# Editing a nanobody against a bacterial SPOR domain protein

The target is a SPOR domain-containing protein from a Cytophagales bacterium, possibly just one domain of it, and the binder is a nanobody. All structures and effects on binding here are computed, not measured: they reflect how a structure predictor judges each interface.

Target sequence: MPTTTGYEYQRGGHPFELRTGHHVVVAVFATYEGAERYTARLNYNGYPAAKFGYLSVREQYYVYISYSADDVGQARTERDRVRRINRDQFSKAWVLSVVDRE

Starting nanobody: QVKLEESGGGLVQAGRSLRLSCAASEHLSRFGAVGWFRQAPGKERESVAVIFISSGRLSYADSVKGRFTISRDNAKKTLYLQMNSLKPEDTAVYYCAAFESGSKFKVSWGQGTQVTVSS

Structure prediction before any mutation:
């Protein structure tokens, strides 16, 4: 059974709020505009699936290159892969898990 | 306070198209982002399509990519959503939103327009 990692919270209805599931996070920003620009750079530079989202408990925007709704193992595998192939930028990539409180 | 007014919703058969409009009381170029969101019964409001103004980039929900197109007419202060190949799952109230730039998050919403897609 995969273990839950990350934050447990009730989603607060923020327009850019992260979905439930597992995100391979590569950067964190205080504004949606900063997160969007970094995401755009990633989209252009080999990570077309990169997106960003908001986490209410931290009041910050998280840029992620991979998302898995149900499979934390897939997220951890992708985290480890990008840490290896892009160490200069992603050596500190990590998995953020967002779950429903109930 | 910007005022946003959606129009163009209605009842349509699956496979057909609709075009939504959002008339703004201010120029769209003053915002950090503008976009369309939707809320289906019993679900949370979700992002559909967003224009990030200073970068010019577009973002779409995965479920609408290839079918929906966001656009704007700055002279008319109007945001559009072209919705093609509509599915029953697209049934929702559609909201226009305008997002202020800067470190403090602020969003203005329209009143919403109902889109109902029948099979």
């Amino acid at each position: 059974m995969p273990t839950t990692t990350g934050y447990e919270y009730q989603r607060g209805g923020h327009p850019f709020e992260l979905r439930t599931g597992h995100h391979v996070v590569v950067a964190v920003f205080a504004t949606y505009e900063g997160a969007e620009r970094y995401t755009a750079r990633l989209n252009y530079n080999g990570y077309p699936a990169a997106k960003f989202g908001y986490l209410s408990v931290r009041e910050q925007y998280y840029v992620y290159i991979s998302y898995s709704a149900d499979d934390v193992g897939q997220a951890r595998t992708e985290r480890d892969r990008v840490r290896r192939i892009n160490r200069d930028q992603f050596s500190k990539a990590w998995v953020l898990s967002v779950v429903d409180r109930e | 306070q910007v005022k946003l007014e959606e129009s163009g919703g209605g009842l349509v058969q699956a496979g057909r198209s609709l075009r939504l409009s959002c008339a703004a009381s201010e120029h769209l170029s003053r915002f950090g982002a503008v976009g369309w969101f939707r809320q289906a019964p019993g679900k949370e409001r979700e992002s559909v399509a967003v224009i990030f103004i200073s970068s010019g980039r577009l973002s779409y929900a995965d479920s609408v990519k290839g079918r929906f197109t966001i656009s704007r007419d700055n002279a008319k202060k109007t945001l559009y959503l072209q919705m093609n190949s509509l599915k029953p799952e697209d049934t929702a109230v559609y909201y226009c939103a305008a997002f202020e730039s800067g470190s403090k998050f602020k969003v203005s919403w329209g009143q919403g327009t109902q889109v109902t897609v029948s099979s």

Residues are numbered sequentially along each chain, without an antibody numbering scheme.

The starting design sits across a target loop carrying His14, Pro15 and Phe16 and a helix carrying Tyr32, Glu33 and Glu36. Its Phe52 in CDR2 and Phe99 and Phe105 in CDR3 gather around target Phe16 and Tyr32, while framework Phe37 and Trp109 lie against Pro15. Binder Ser55 and Ser101 hydrogen-bond to Glu36 and Glu33 respectively, and binder Glu44, Arg57 and Asp62 form salt bridges. Each step edits the best design so far, called the template.

## Step 1: Positions 57 and 106

The edits are arginine 57 to methionine in CDR2 and lysine 106 to tyrosine in CDR3. Arg57 lies against target Glu36 and Ala40, salt-bridging to the former and hydrogen-bonding to Asn43; Lys106 has no lasting contact.

The modelled interface improves, and both edits enter the template. Met57 rests on target Thr39, Ala40 and Asn43, while Tyr106 stays free. The pose shifts, adding hydrogen bonds at binder Gly32 and Ser55 and losing the Glu44 salt bridge, among other contacts. A flexible nonpolar chain may suit this helix face, but neither edit can be credited alone.

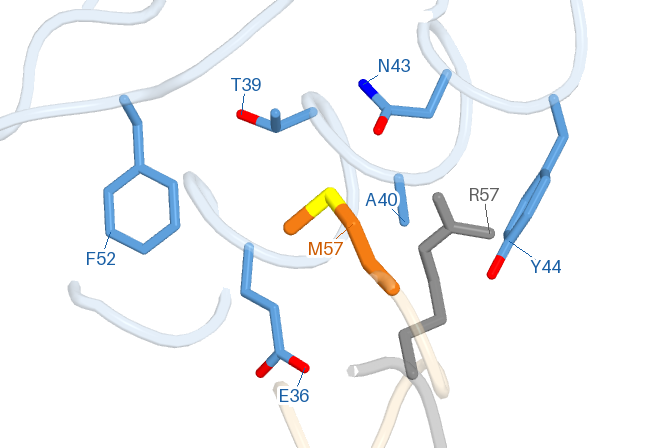
Arginine 57 to methionine near target Glu36, Thr39, Ala40 and Asn43, with the old side chain gray, the new one orange and target residues blue. Dashes in these pictures mark polar contacts in a single prediction; the description keeps to bonds found in a majority of the models.

## Step 2: Position 52

Next comes phenylalanine 52 to arginine. The binder's ring nestles among target Phe16, Tyr32, Glu36 and the target's own Phe52.

Predicted binding is much weaker, and the edit is dropped. No reliable pose emerges. Burying a charge among aromatic rings probably costs more than nearby Glu36 can repay.

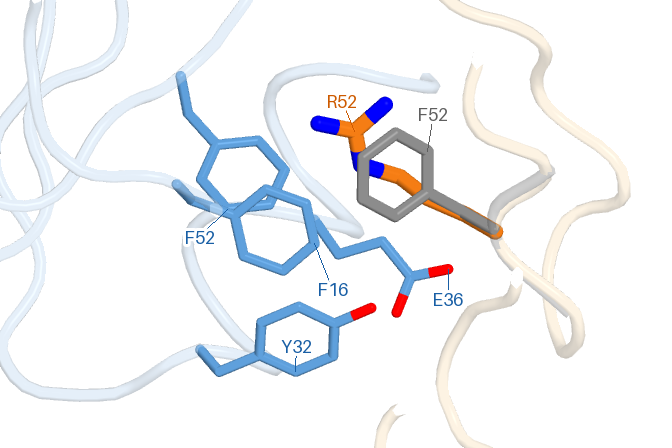
Phenylalanine 52 to arginine, overlaid on the template's pose, with target Phe16, Tyr32, Glu36 and Phe52.

## Step 3: Position 32

In CDR1, the edit is glycine 32 to asparagine. The glycine makes a backbone hydrogen bond to target Tyr32.

This is computed to be favorable and is carried forward. Asn32 keeps the bond and also leans on the tyrosine, while binder Trp109 gains a backbone hydrogen bond to target Thr5. The added side chain plausibly covers surface that glycine leaves bare.

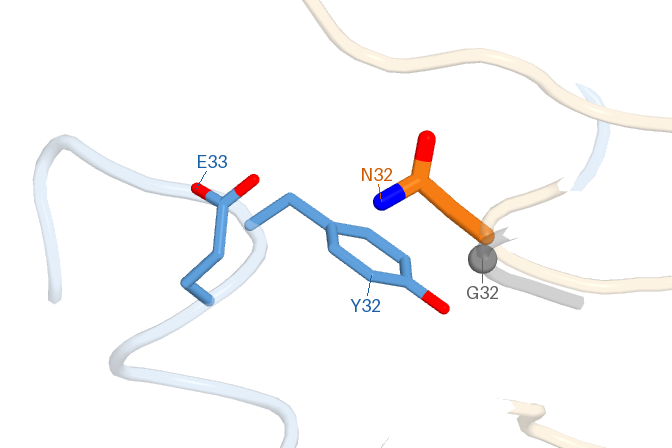
Glycine 32 to asparagine beside target Tyr32 and Glu33.

## Step 4: Positions 99 and 108

This step pairs phenylalanine 99 to tryptophan with serine 108 to threonine, both in CDR3. Phe99 contacts target His14, Pro15, Phe16 and Tyr32; Ser108 only grazes Thr5.

The modelled interface deteriorates, so neither is kept. Trp99 holds the target loop but loses Tyr32, as does binder Ser101. Thr108 makes no stable contact, and its neighbors lose backbone bonds to target Thr5 and Gly6. The larger ring may fit poorly, though the threonine could also contribute.

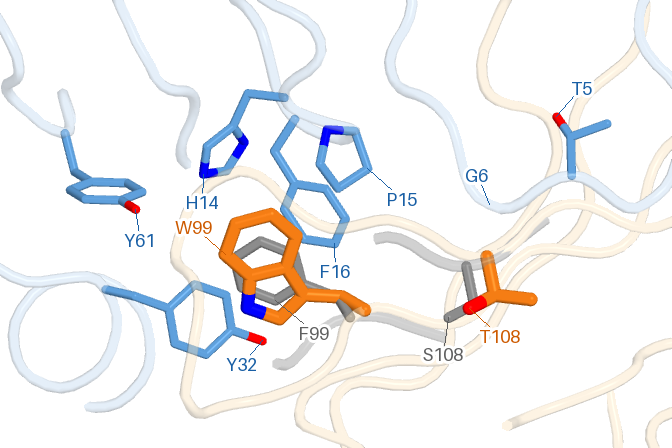
Phenylalanine 99 to tryptophan and serine 108 to threonine, with target Thr5, His14, Pro15, Phe16 and Tyr32.

## Step 5: Position 99

Here the edit is phenylalanine 99 to histidine, replacing the ring that spans the target's His14–Phe16 loop and Tyr32.

A large predicted loss follows, and Phe99 stays. The variant cannot be placed with confidence. Histidine is aromatic but smaller and more polar, probably a poor match for this largely hydrophobic site.

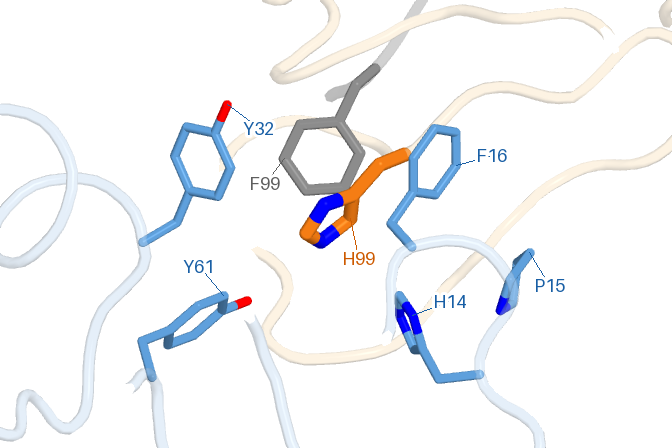
Phenylalanine 99 to histidine among target His14, Pro15, Phe16 and Tyr32.

## Step 6: Position 52

Changing phenylalanine 52 to asparagine puts a small amide where the ring meets target Phe16, Tyr32, Glu36 and Phe52.

The edit is predicted to weaken binding greatly and is discarded. With no dependable pose, the reason is an inference: even an uncharged polar group seems unable to replace the ring's broad nonpolar surface.

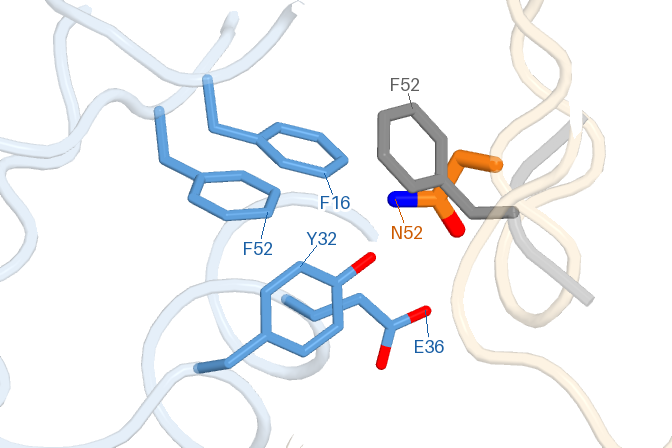
Phenylalanine 52 to asparagine with target Phe16, Tyr32, Glu36 and Phe52.

## Step 7: Position 100

The edit glutamate 100 to arginine reverses a charge in CDR3. In the template, Glu100 has no persistent contact with the target.

Predicted binding is stronger, and Arg100 joins the template. It makes no persistent contact either, and binder residues 106, 107 and 109 lose contacts with target Thr5 and Gly6. The contacts do not explain the gain; longer-range attraction to the acidic helix is one possibility.

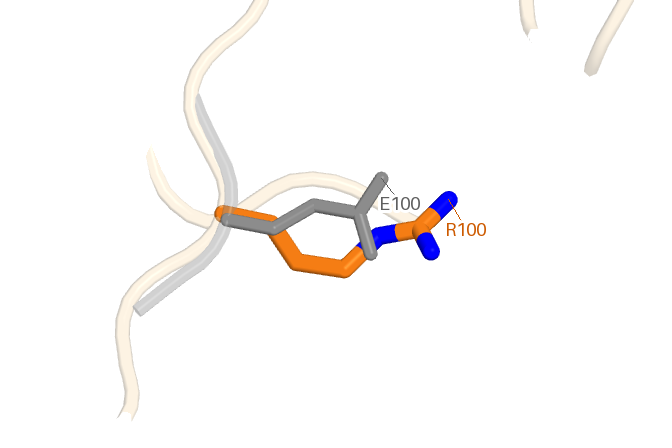
Glutamate 100 to arginine, with no target residue near enough to draw.

## Step 8: Positions 57 and 99

Methionine 57 to leucine is combined with phenylalanine 99 to leucine. Met57 covers target Thr39, Ala40 and Asn43, and Phe99 links the target loop to Tyr32.

The pair is computed to be strongly unfavorable and is set aside. Leu57 keeps methionine's partners, but Leu99 reaches only Pro15 and Phe16. Binder Ala33 also loses target Phe16, and Ser101 its bond to Glu33. Suspicion falls on position 99, although this step cannot separate the edits.

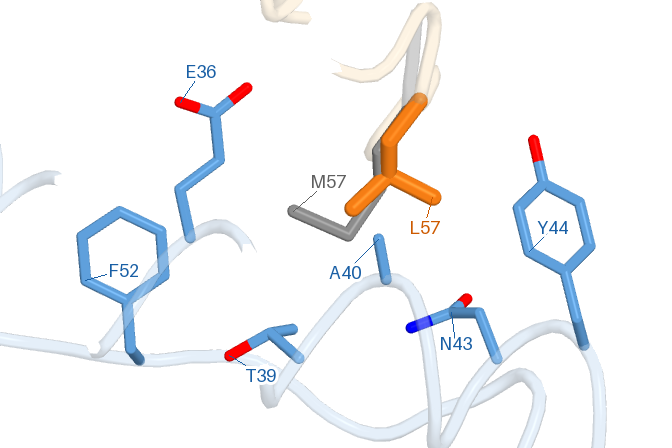
Methionine 57 to leucine beside target Thr39, Ala40 and Asn43.

## Step 9: Position 54

In CDR2, the edit is serine 54 to lysine, at a residue that just brushes target Glu36.

The modelled interface is essentially unchanged, so the template keeps serine. Lys54 also only skims Glu36 and forms no salt bridge. An opposite charge nearby apparently does not guarantee a useful pairing.

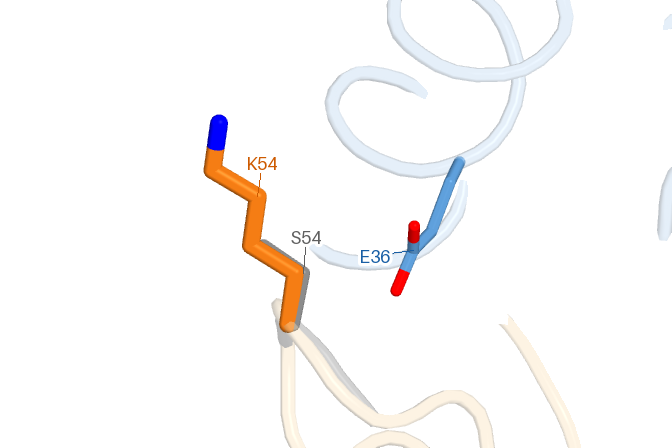
Serine 54 to lysine near target Glu36.

## Step 10: Position 99

With phenylalanine 99 to alanine, a methyl group replaces the ring touching target His14, Pro15, Phe16 and Tyr32.

Predicted binding is far weaker, and the edit is rejected. Ala99 has no lasting contact and the pose moves. Binder Phe105 picks up Phe16 and Tyr32, but Ser101 loses Tyr32 and Glu33, and Trp109 loses Pro15. Phe99 therefore seems to position its neighbors as well as supply contacts.

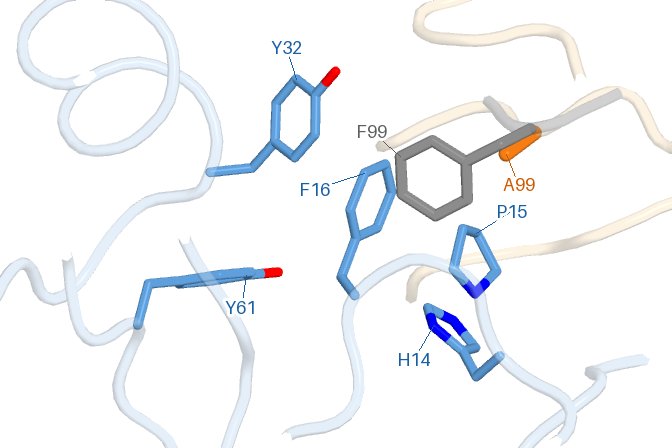
Phenylalanine 99 to alanine with target His14, Pro15, Phe16 and Tyr32.

## Step 11: Position 52

The edit phenylalanine 52 to isoleucine places a branched hydrocarbon at the position facing target Phe16, Tyr32, Glu36 and Phe52.

The modelled interface deteriorates sharply, and phenylalanine remains. Again no trustworthy pose appears. Together with arginine and asparagine, this suggests that hydrophobicity alone is insufficient and that the ring's reach and flat shape matter.

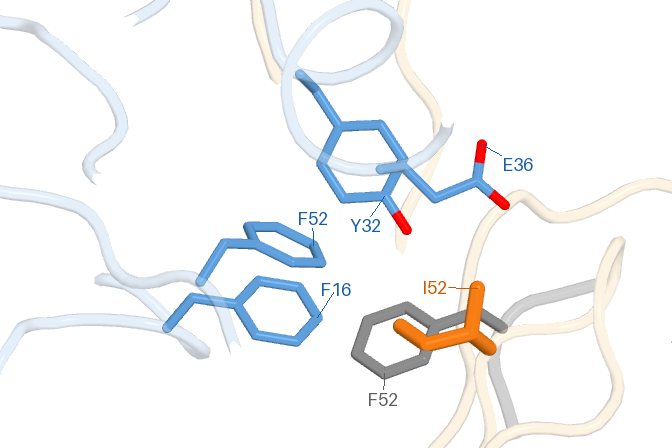
Phenylalanine 52 to isoleucine among target Phe16, Tyr32, Glu36 and Phe52.

## Step 12: Position 50

Valine 50 to isoleucine slightly enlarges a CDR2 side chain that rests against target Phe16.

The edit is computed to be neutral and is not adopted. Ile50 retains Phe16, while binder Trp109 slips off Pro15. The extra carbon seems to be accommodated without adding useful contact.

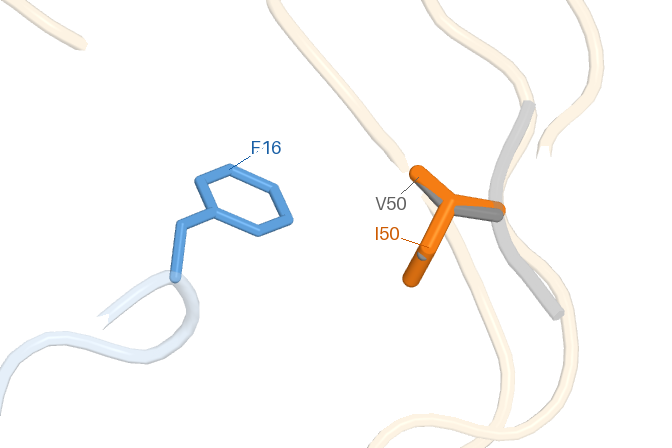
Valine 50 to isoleucine against target Phe16.

## Step 13: Positions 50 and 59

The CDR2 edits are valine 50 to proline and serine 59 to glycine. Val50 meets target Phe16, and Ser59 lies at the fringe of target Lys51.

Predicted binding stays about the same, as does the template. Both new residues keep those relationships, while binder Phe37 gains Phe16 and Glu44 hydrogen-bonds to target Thr20. Position 50 appears to accept several modest nonpolar side chains.

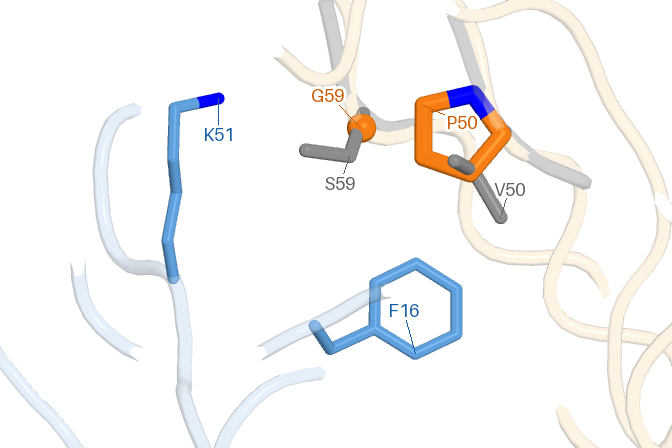
Valine 50 to proline and serine 59 to glycine, with target Phe16 and Lys51.

## Step 14: Position 55

Serine 55 to glycine removes a CDR2 side chain. The serine sits against target Glu36, hydrogen-bonding through both backbone and hydroxyl.

The result is a large predicted loss, so Ser55 is retained. Gly55 preserves only the backbone bond. The hydroxyl's grip on the carboxylate is probably important, and glycine may also loosen the loop.

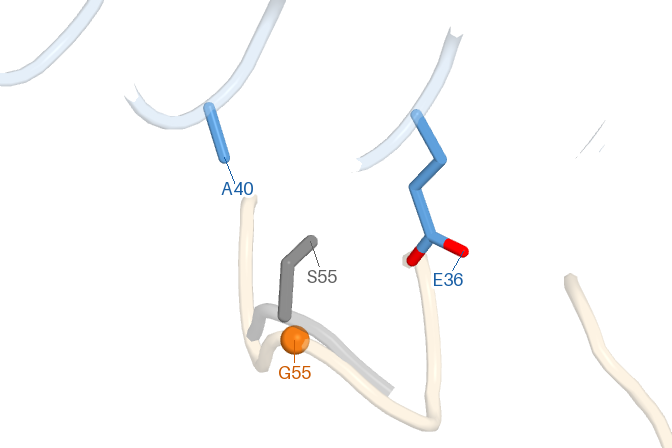
Serine 55 to glycine near target Glu36 and Ala40.

## Step 15: Positions 55 and 99

Serine 55 to asparagine accompanies phenylalanine 99 to leucine. The original residues engage target Glu36 and the patch from His14–Phe16 to Tyr32, respectively.

Together they are predicted to weaken binding severely, and both are dropped. No convincing pose is found. Both anchoring sites may be disturbed, but the share of each is unclear.

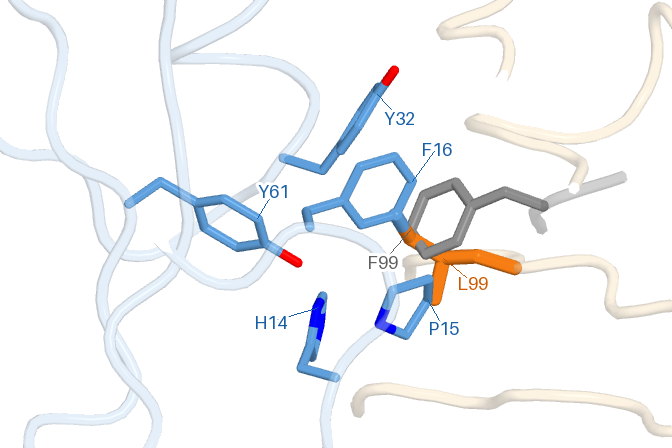
Phenylalanine 99 to leucine with target His14, Pro15, Phe16 and Tyr32.

## Step 16: Position 55

Now serine 55 to asparagine is made alone, replacing the hydroxyl bonded to target Glu36.

This is computed to be unfavorable and is not kept. Asn55 only grazes Glu36 and Ala40, without the hydrogen bonds. In the shifted pose, binder Met57 loses Thr39, while Glu44 gains target Arg19 and Thr20. The amide may be too long for serine's geometry. The milder loss suggests that Leu99 adds to the damage in step 15.

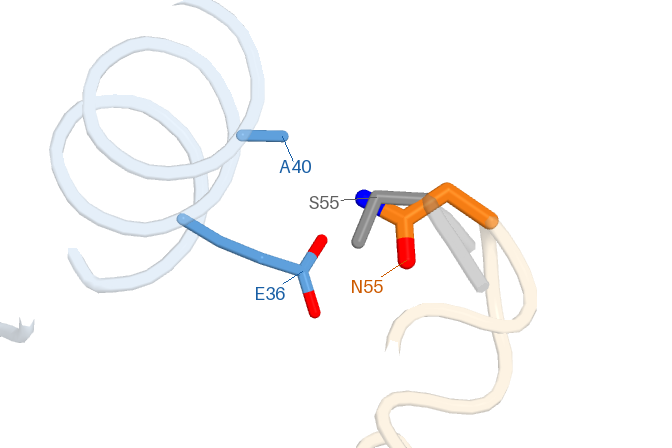
Serine 55 to asparagine beside target Glu36 and Ala40.

## Step 17: Position 57

Methionine 57 to phenylalanine sets a rigid ring where a flexible chain lies along target Thr39, Ala40 and Asn43.

Predicted binding is weaker, and methionine stays. The pose shifts, with Phe57 farther along the helix on Asn43 and Tyr44. Binder Ser55 gains a backbone bond to Tyr44 but loses its hydroxyl bond to Glu36, and binder Phe52 leaves Tyr32. Accommodating the ring seems to pull CDR2 out of register.

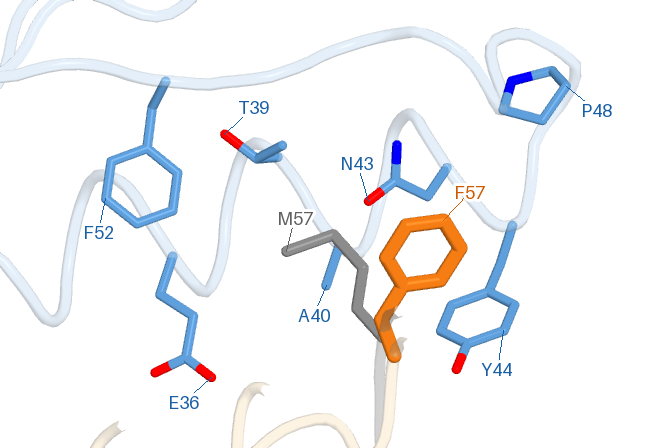
Methionine 57 to phenylalanine with target Thr39, Ala40, Asn43 and Tyr44.

## Step 18: Positions 57 and 105

This step joins methionine 57 to leucine with phenylalanine 105 to tyrosine. Met57 touches target Thr39, Ala40 and Asn43; Phe105 touches Gly13 and His14.

The modelled interface holds steady, and the template is unchanged. Leu57 keeps the same partners, and Tyr105 keeps His14 but not Gly13. Both appear tolerated, which points further to Leu99 as the problem in step 8.

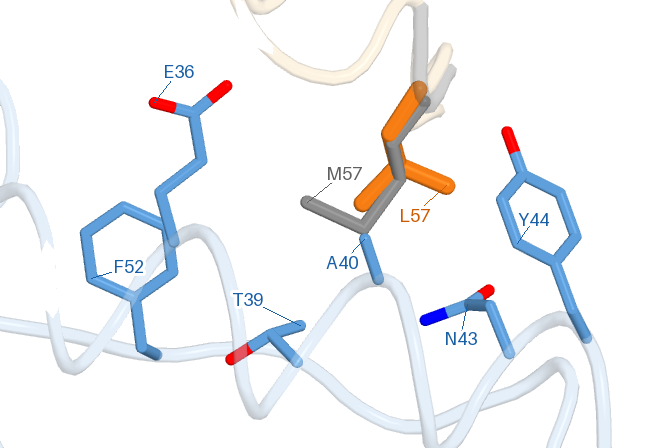
Methionine 57 to leucine along target Thr39, Ala40 and Asn43.

## What the predictions favor

The best design is the template from step 7, carrying Asn32, Met57, Arg100 and Tyr106. Its interface is confidently modelled, and its predicted binding is much stronger than the starting design's.

Final nanobody: QVKLEESGGGLVQAGRSLRLSCAASEHLSRFNAVGWFRQAPGKERESVAVIFISSGMLSYADSVKGRFTISRDNAKKTLYLQMNSLKPEDTAVYYCAAFRSGSKFYVSWGQGTQVTVSS

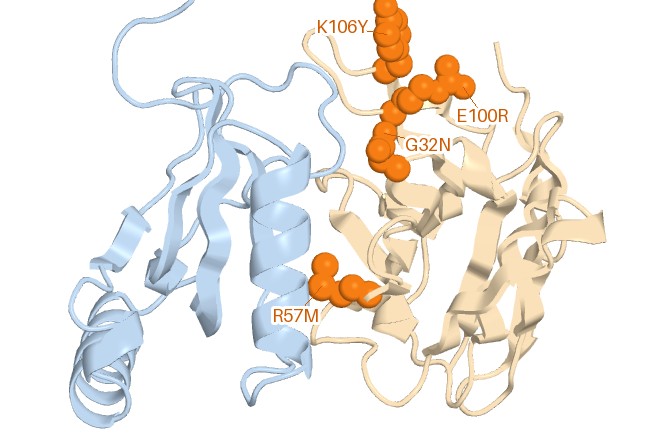
The final complex, with the target pale blue, the binder pale orange and side chains that differ from the start as orange spheres.

The predictions favor phenylalanine at binder positions 52 and 99, packed around target Phe16 and Tyr32. Every variant replacing either ring fares worse, though tryptophan and leucine at 99 appear only alongside other edits. They also favor a small hydroxyl at 55 for target Glu36, a flexible or branched aliphatic chain at 57 for Thr39, Ala40 and Asn43, and asparagine over glycine at 32 against Tyr32.

Arginine is preferred to glutamate at 100 for uncertain reasons, and Tyr106's own contribution is unresolved. Binder positions 50, 54, 59 and 105 appear to tolerate the changes tried. On these predictions, the edits to avoid are polar or non-aromatic replacements for the central rings, removing or enlarging the side chain at 55, and a bulky ring at 57.